# Fitting a helical minibinder to a glutathione S-transferase domain

How does a small helical protein cover a greasy surface fringed with arginines? That was the problem on this N-terminal domain of a glutathione S-transferase from Pseudomonadota. Nonpolar side chains had to fit against exposed helices while leaving the neighboring charges with partners or access to water.

Target: MRLIGMLDSPYVRRVAISLKAMGIPFTHEPVSVFRHYDIFAAINPVVKAPTLVAADGTVLMDSTLILDHVERLVPQESRLTPADLHEHARAQRIVGLALVACEKAVQIVYELNLRPVEKQHQPWIDRNRPLRAVALFCRGRR

Starting 71-residue binder: DSKSSSSETSKSWEKFFINVIIILIQAAKFNSDVVDEAIEAIKKIAKEEGDDDLFREFLKILKKVIKELNS

A model of the two together, with the target as the first chain:
Amino acid sequence: MRLIGMLDSPYVRRVAISLKAMGIPFTHEPVSVFRHYDIFAAINPVVKAPTLVAADGTVLMDSTLILDHVERLVPQESRLTPADLHEHARAQRIVGLALVACEKAVQIVYELNLRPVEKQHQPWIDRNRPLRAVALFCRGRR
Amino acid sequence: DSKSSSSETSKSWEKFFINVIIILIQAAKFNSDVVDEAIEAIKKIAKEEGDDDLFREFLKILKKVIKELNS
């Protein structure tokens, strides 16, 4: 089982951590969709990270679809999501919140980088919360 | 058996929360306010379900992950 893509992508990292948490052995190949385009295209012509190559050679993409498939390879007690329909709905609701936050955060930074610094709003960058501590930590600040 | 026990559910939620927290940490590299909103929404889900232990476990795991990334 081969995981293809750069770990600086939150979606590639999501798959890597999930496979480890389920005890699924895999190799990670740090192939960039930008710097290693031809190598990536030879594996998956759509050139989308993450890409997972299953043991039978099946090429999967999209982190949610990848994880839906690989959970079926392990017994229920090793899965990250519960079998009970109600508990599963709660789990999916929480994952959805995290994934939407990731999508929105990327979009806001893209807009922020396109706007002149003089015109930017700064209040949400300086917020003080447990989450602000997480953001500073991820940027290598203590 | 499809009967879930609280101890088995608790272990499953720990692995699940580590995964969710890593996604949120990666998102916070881009913008912390939308990740704050997601954490408040998780808190509301725990309150709606009457499961105060769920959010407490989330925060415990969040602090553990932050500590490991600081080391």

Every structure and binding effect here was computed, not measured. The binder's first two helices formed most of the starting interface, and all substitutions were made in the binder.

## Step 1: p.Val20Leu + p.Asn31Leu + p.Ile66Phe

This combination was predicted to impair binding severely relative to the starting design. Val20 had rested against target Ile94, loop residue Asn31 against target Ala105, and Ile66, in helix 3, against target Phe137. The variant could not be placed reliably, and no single substitution could be blamed.

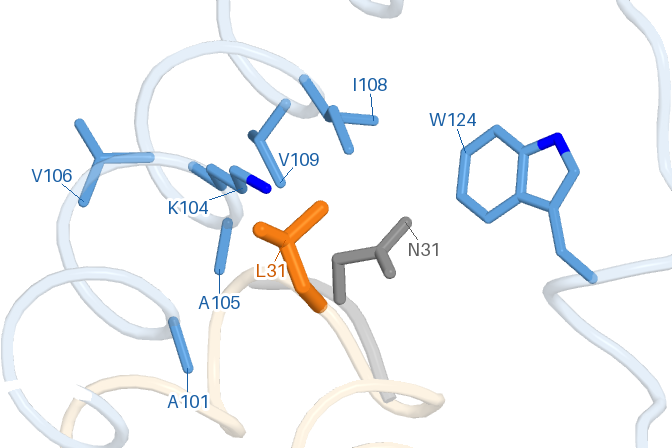
The p.Asn31Leu variant is laid onto the earlier pose near Ala105 and Ile108, with the old side chain gray, the new one orange and target residues blue. Only one of the repeated predictions is pictured each time, with dashes for its possible hydrogen bonds; the text goes by what most predictions agree on, which may be fewer bonds.

## Step 2: p.Asn31Met

Methionine alone at position 31 was strongly disfavored by the calculation. Again no dependable complex emerged. Asparagine can adopt backbone angles that suit turns, so the loop beside target Ala105 may have needed it more than extra hydrophobic surface.

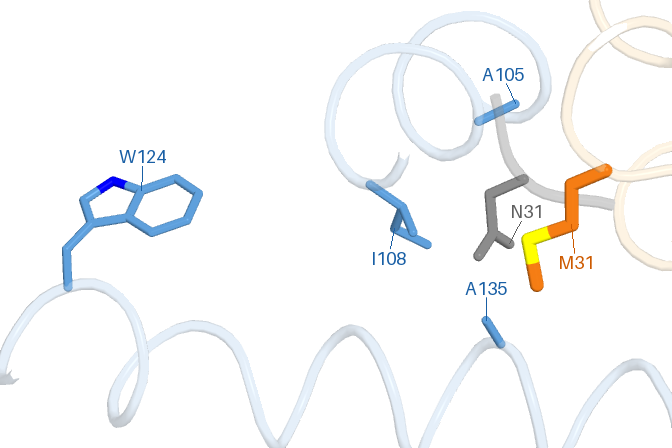
The p.Asn31Met site is shown with target Ala105, Ile108, Trp124 and Ala135.

## Step 3: p.Ser12Glu + p.Phe16Ala + p.Ala46Leu

Predicted binding was greatly improved, and this variant became the current lead. In helix 1, Ser12 had only grazed target Arg79 and Leu80, whereas Glu12 lay against target Pro82. Phe16 had covered target Ala91, Ile94 and Val95, while Ala16 made little contact. In helix 2, Leu46 reached target Ile94, where alanine had made no lasting contact.

The binder shifted, bringing Ile22 against target Arg14 and Ile45 against target Leu97, while Asn19 lost its hydrogen bond to target Ser18. Removing the ring may have let the helices settle differently, but the credit belonged to the whole set.

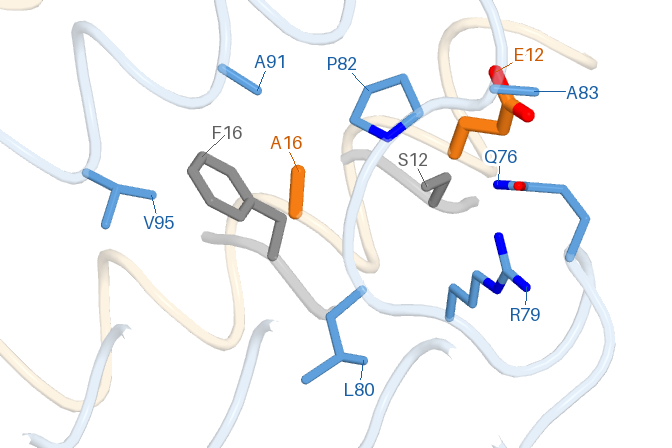
The p.Phe16Ala and p.Ser12Glu sites appear with target Leu80, Pro82, Ala91 and Val95.

## Step 4: p.Asn19Leu

Leucine here was expected to hurt binding. In the current lead, Asn19 of helix 1 hydrogen-bonded to target Arg14 and touched target Val95. Leucine, which cannot make that bond, merely brushed target Arg14 and Ser18. The pose moved and Lys15 left target Leu80, suggesting that the amide had helped position the helix.

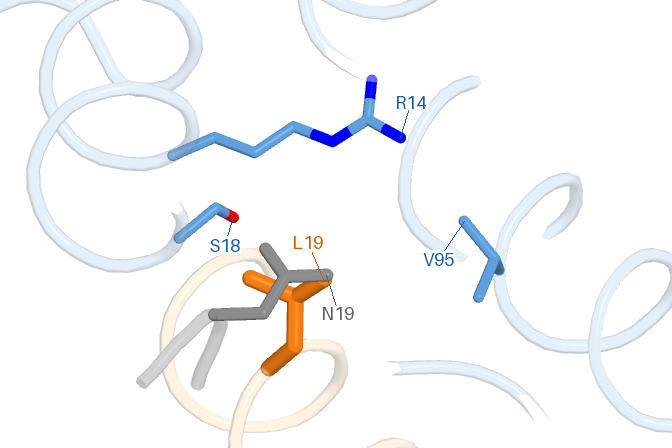
Target Arg14, Ser18 and Val95 are drawn around p.Asn19Leu.

## Step 5: p.Glu12Phe

The variant was predicted to bind far more weakly. Phenylalanine kept the contact with target Pro82 and added Thr81 in the same loop, and the binder moved. The contacts did not explain the penalty, though this edge position may have suited a water-friendly side chain.

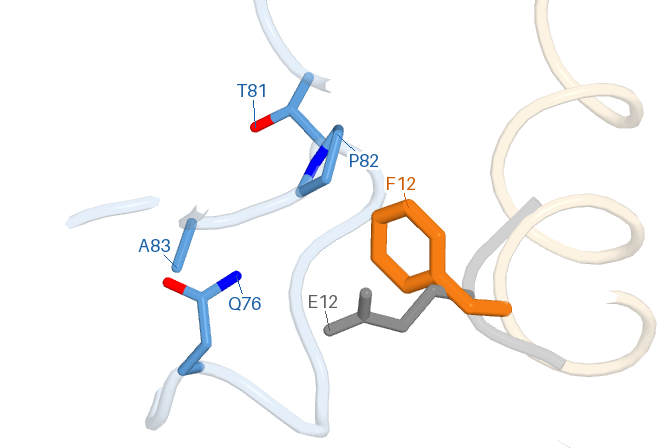
The p.Glu12Phe site is shown beside target Gln76, Thr81, Pro82 and Ala83.

## Step 6: p.Glu12Leu + p.Lys15Leu + p.Ala27Pro

Together these sharply reduced predicted binding, leaving no credible pose. Glu12 had met target Pro82, Lys15 had hydrogen-bonded to the backbone of target Glu77, and Ala27 had sat against target Cys102. Leucine could not supply lysine's bond, and proline may have distorted helix 1, but their effects were not separated.

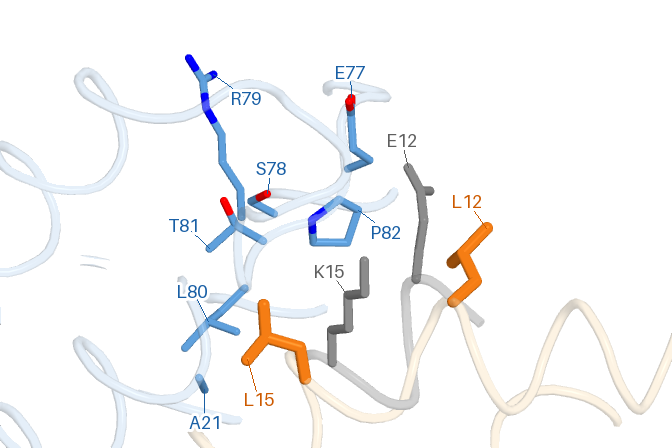
With the variant laid onto the earlier pose, p.Lys15Leu and p.Glu12Leu appear near target Glu77, Leu80 and Pro82.

## Step 7: p.Leu46Pro

The calculation heavily disfavored this proline. Leu46 had leaned on target Ile94, and without it the complex could not be modelled with confidence. Proline is shorter and lacks the backbone NH that helices use for hydrogen bonding, so it probably compromised both the contact and helix 2.

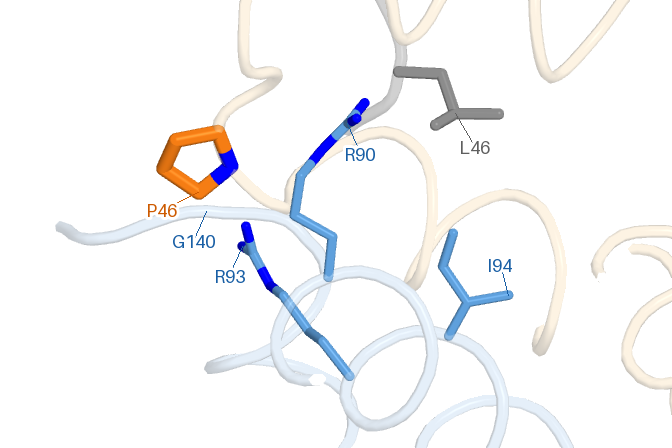
The p.Leu46Pro variant is laid onto the earlier pose beside target Arg90, Arg93 and Ile94.

## Step 8: p.Glu12Ile + p.Ile22Phe + p.Ile45Trp

These three were expected to hurt binding considerably. Ile12 still touched target Pro82, while Phe22 kept target Ile17 but lost Arg14. Trp45 traded target Leu97 for Arg90 and Ile94, retaining Arg93. Nearby, binder Glu49 lost its salt bridge to that arginine. The indole may have crowded the charged rim, although any of the three could have contributed.

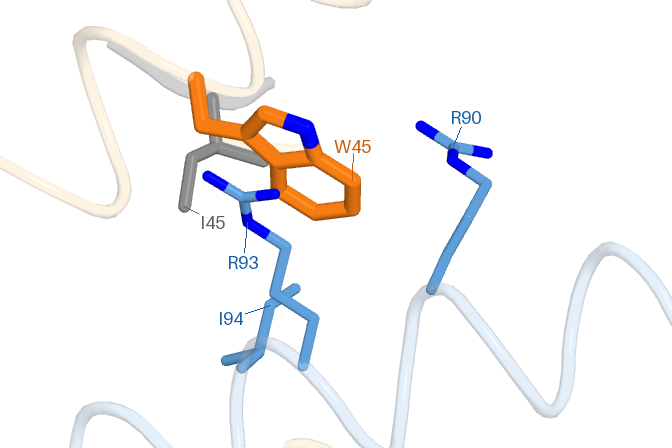
The old binder is laid onto the new pose to show p.Ile45Trp with target Arg90, Arg93 and Ile94.

## Step 9: p.Ile22Pro + p.Ala27Ile + p.Ile42Leu

Predicted binding fell steeply, and no trustworthy arrangement was found. Ile22 had contacted target Arg14 and Ile17, Ala27 target Cys102, and Ile42 target Ile94. Proline within helix 1 was one plausible cause, and crowding at position 27 another.

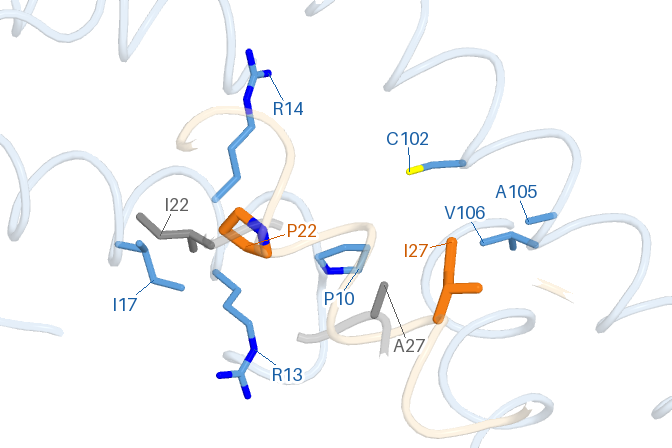
The p.Ile22Pro and p.Ala27Ile sites are shown with target Arg14, Ile17 and Cys102.

## Step 10: p.Val20Met + p.Phe30Tyr + p.Ala41Val

This set was predicted to impair binding markedly. Met20 added target Ala91 to valine's partners, Ile94 and Val95. Tyr30 kept phenylalanine's contacts with target Pro10, Ala105, Val106 and Val109. Val41 engaged target Leu97 more fully, while Ile45 lost it. The contacts offered no clear explanation, though a hydroxyl in that nonpolar patch could have been costly.

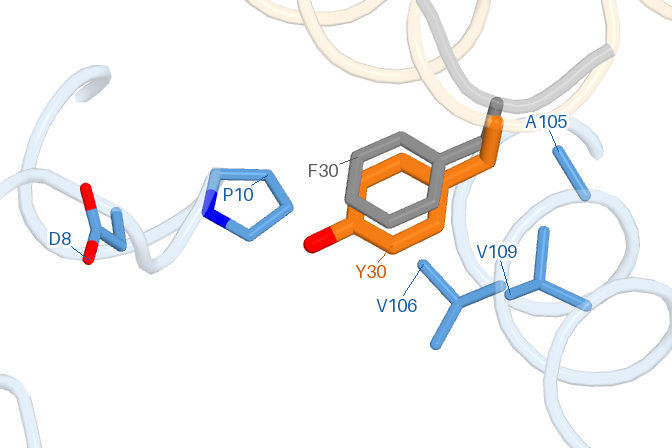
Target Asp8, Pro10, Ala105, Val106 and Val109 are drawn around p.Phe30Tyr.

## Step 11: p.Val20Trp + p.Ile23His + p.Glu49Gln

Much weaker binding was predicted for this variant, whose position on the target was unresolved. Val20 had faced target Ile94 and Val95, Ile23 had met target Arg14, Ala98 and Leu99, and Glu49 had paired with target Arg90 and Arg93. Added bulk, buried polarity and lost charge were all possible causes.

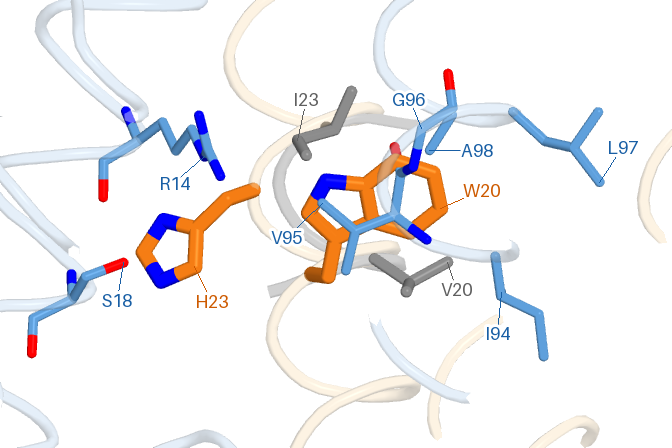
Laid onto the earlier pose, p.Ile23His and p.Val20Trp appear with target Arg14, Ile94, Val95 and Ala98.

## Step 12: p.Ile23Asp

Aspartate in this central helix 1 position was strongly disfavored by the calculation. It kept isoleucine's neighbors, target Arg14, Ala98 and Leu99, and gained a salt bridge to the arginine as the pose shifted. That pairing apparently did not repay the cost of stripping water from a carboxylate beside nonpolar residues.

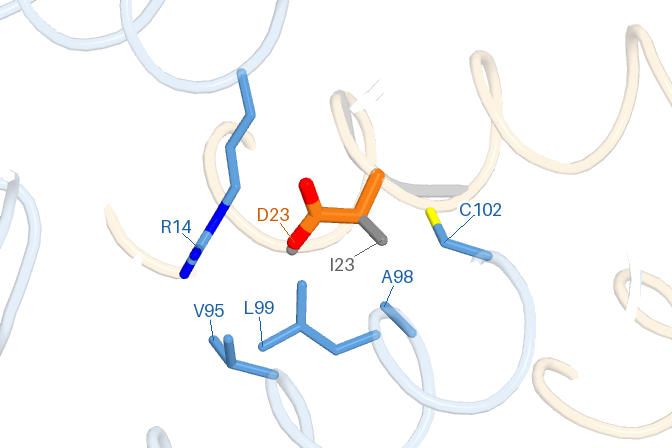
The old binder is laid onto the new pose to show p.Ile23Asp near target Arg14, Ala98 and Leu99.

## Step 13: p.Ile23Trp

Tryptophan was expected to hurt binding badly as well. No convincing pose remained. Hydrophobicity alone seemed insufficient, since the space isoleucine had filled among target Arg14, Ala98 and Leu99 was probably too small for an indole.

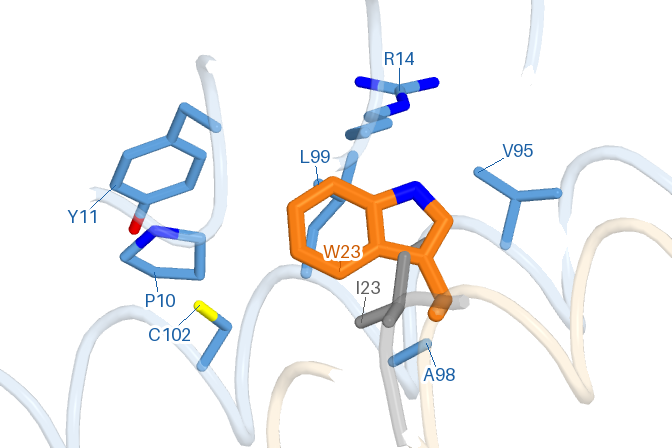
The p.Ile23Trp site appears among target Arg14, Val95, Ala98 and Leu99.

## Step 14: p.Ala16Met

Predicted binding was greatly reduced. Where alanine had made only glancing contacts, methionine reached target Ala91, Ile94 and Val95, just as the original phenylalanine had. Binder Glu49 also lost its salt bridge to target Arg93. A large side chain here may have propped the binder away from a better overall fit.

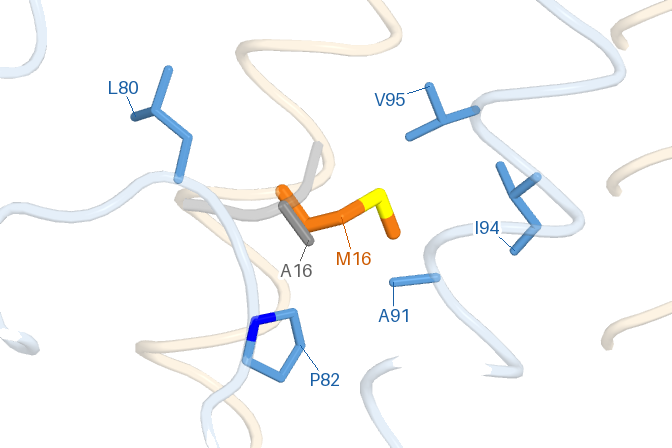
With the old binder laid onto the new pose, p.Ala16Met is shown near target Ala91, Ile94 and Val95.

## Step 15: p.Trp13Phe

Predicted binding was essentially unchanged, and the current lead kept its tryptophan. Phenylalanine preserved this helix 1 position's contacts with target Arg90, Ala91 and Ile94 but lost the hydrogen bond to target Glu87. In the shifted pose, binder Ala16 and Asn19 gained hydrogen bonds to the target's Leu80 backbone and Ser18, respectively, perhaps compensating.

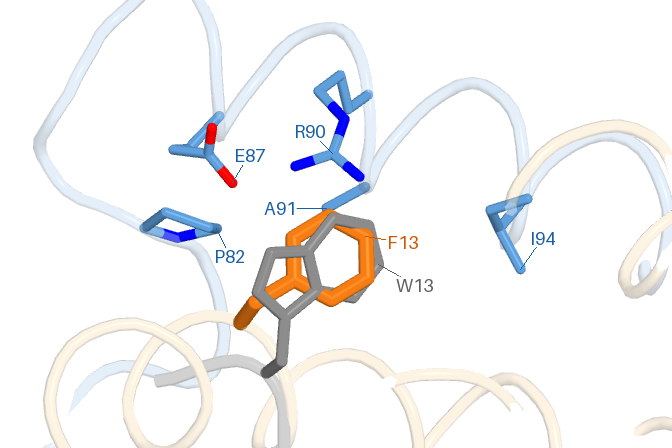
The old binder is laid onto the new pose to show p.Trp13Phe with target Glu87, Arg90, Ala91 and Ile94.

## Step 16: p.Glu49Asp

The shorter acid was predicted to improve binding and was carried forward. Glu49, in helix 2, had formed salt bridges with target Arg90 and Arg93, whereas aspartate paired only with Arg90. The binder shifted, bringing Ala16 against target Pro82 and Ile25 against target Phe137. The benefit may have come from this reseating, with the negative charge preserved.

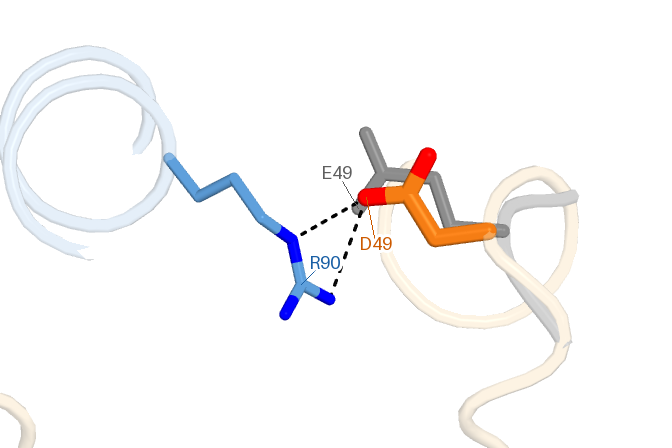
The p.Glu49Asp site is shown with target Arg90, the old binder laid onto the new pose.

## The resulting design

The best design was p.Ser12Glu + p.Phe16Ala + p.Ala46Leu + p.Glu49Asp. It had a confidently modelled interface and was predicted to bind far more tightly than the start.

Final binder: DSKSSSSETSKEWEKAFINVIIILIQAAKFNSDVVDEAIEAIKKILKEDGDDDLFREFLKILKKVIKELNS

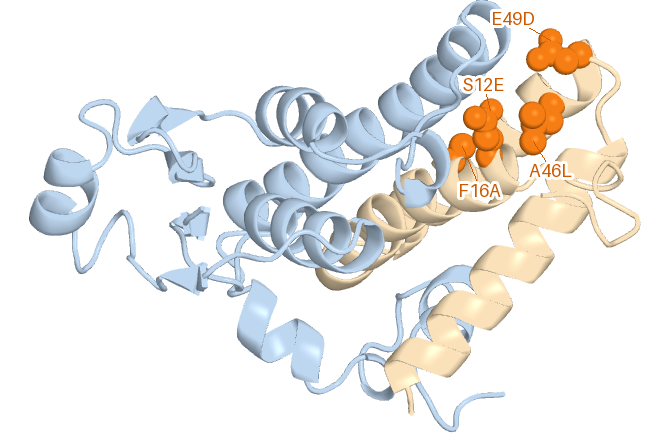
The whole final complex is shown with the target pale blue, the binder pale orange and side chains that differ from the start as orange spheres.

## What this target wanted from a binder

The predictions favored a closely fitted nonpolar center. Binder Val20, Ile42 and Leu46 gathered around target Ile94, Ile23 covered target Ala98 and Leu99, and Phe30 lay over target Pro10, Ala105, Val106 and Val109. Position 13 accepted either aromatic residue tried, while position 16 did best with alanine.

Around that center, the calculations favored polar side chains. In the final model, Glu12 hydrogen-bonded to target Gln76 and the Ala83 backbone, and Asp49 and Asp51 paired with target Arg90. Asparagine was preferred to the hydrophobic alternatives tried at positions 19 and 31.

The predictions argued against bulk at 16 or 23, an acid at 23, and hydrophobic replacements at 12. Every variant with a proline placed in a helix also fared poorly, although only position 46 was tested alone. Extra contacts, even a new salt bridge, did not by themselves mean tighter predicted binding.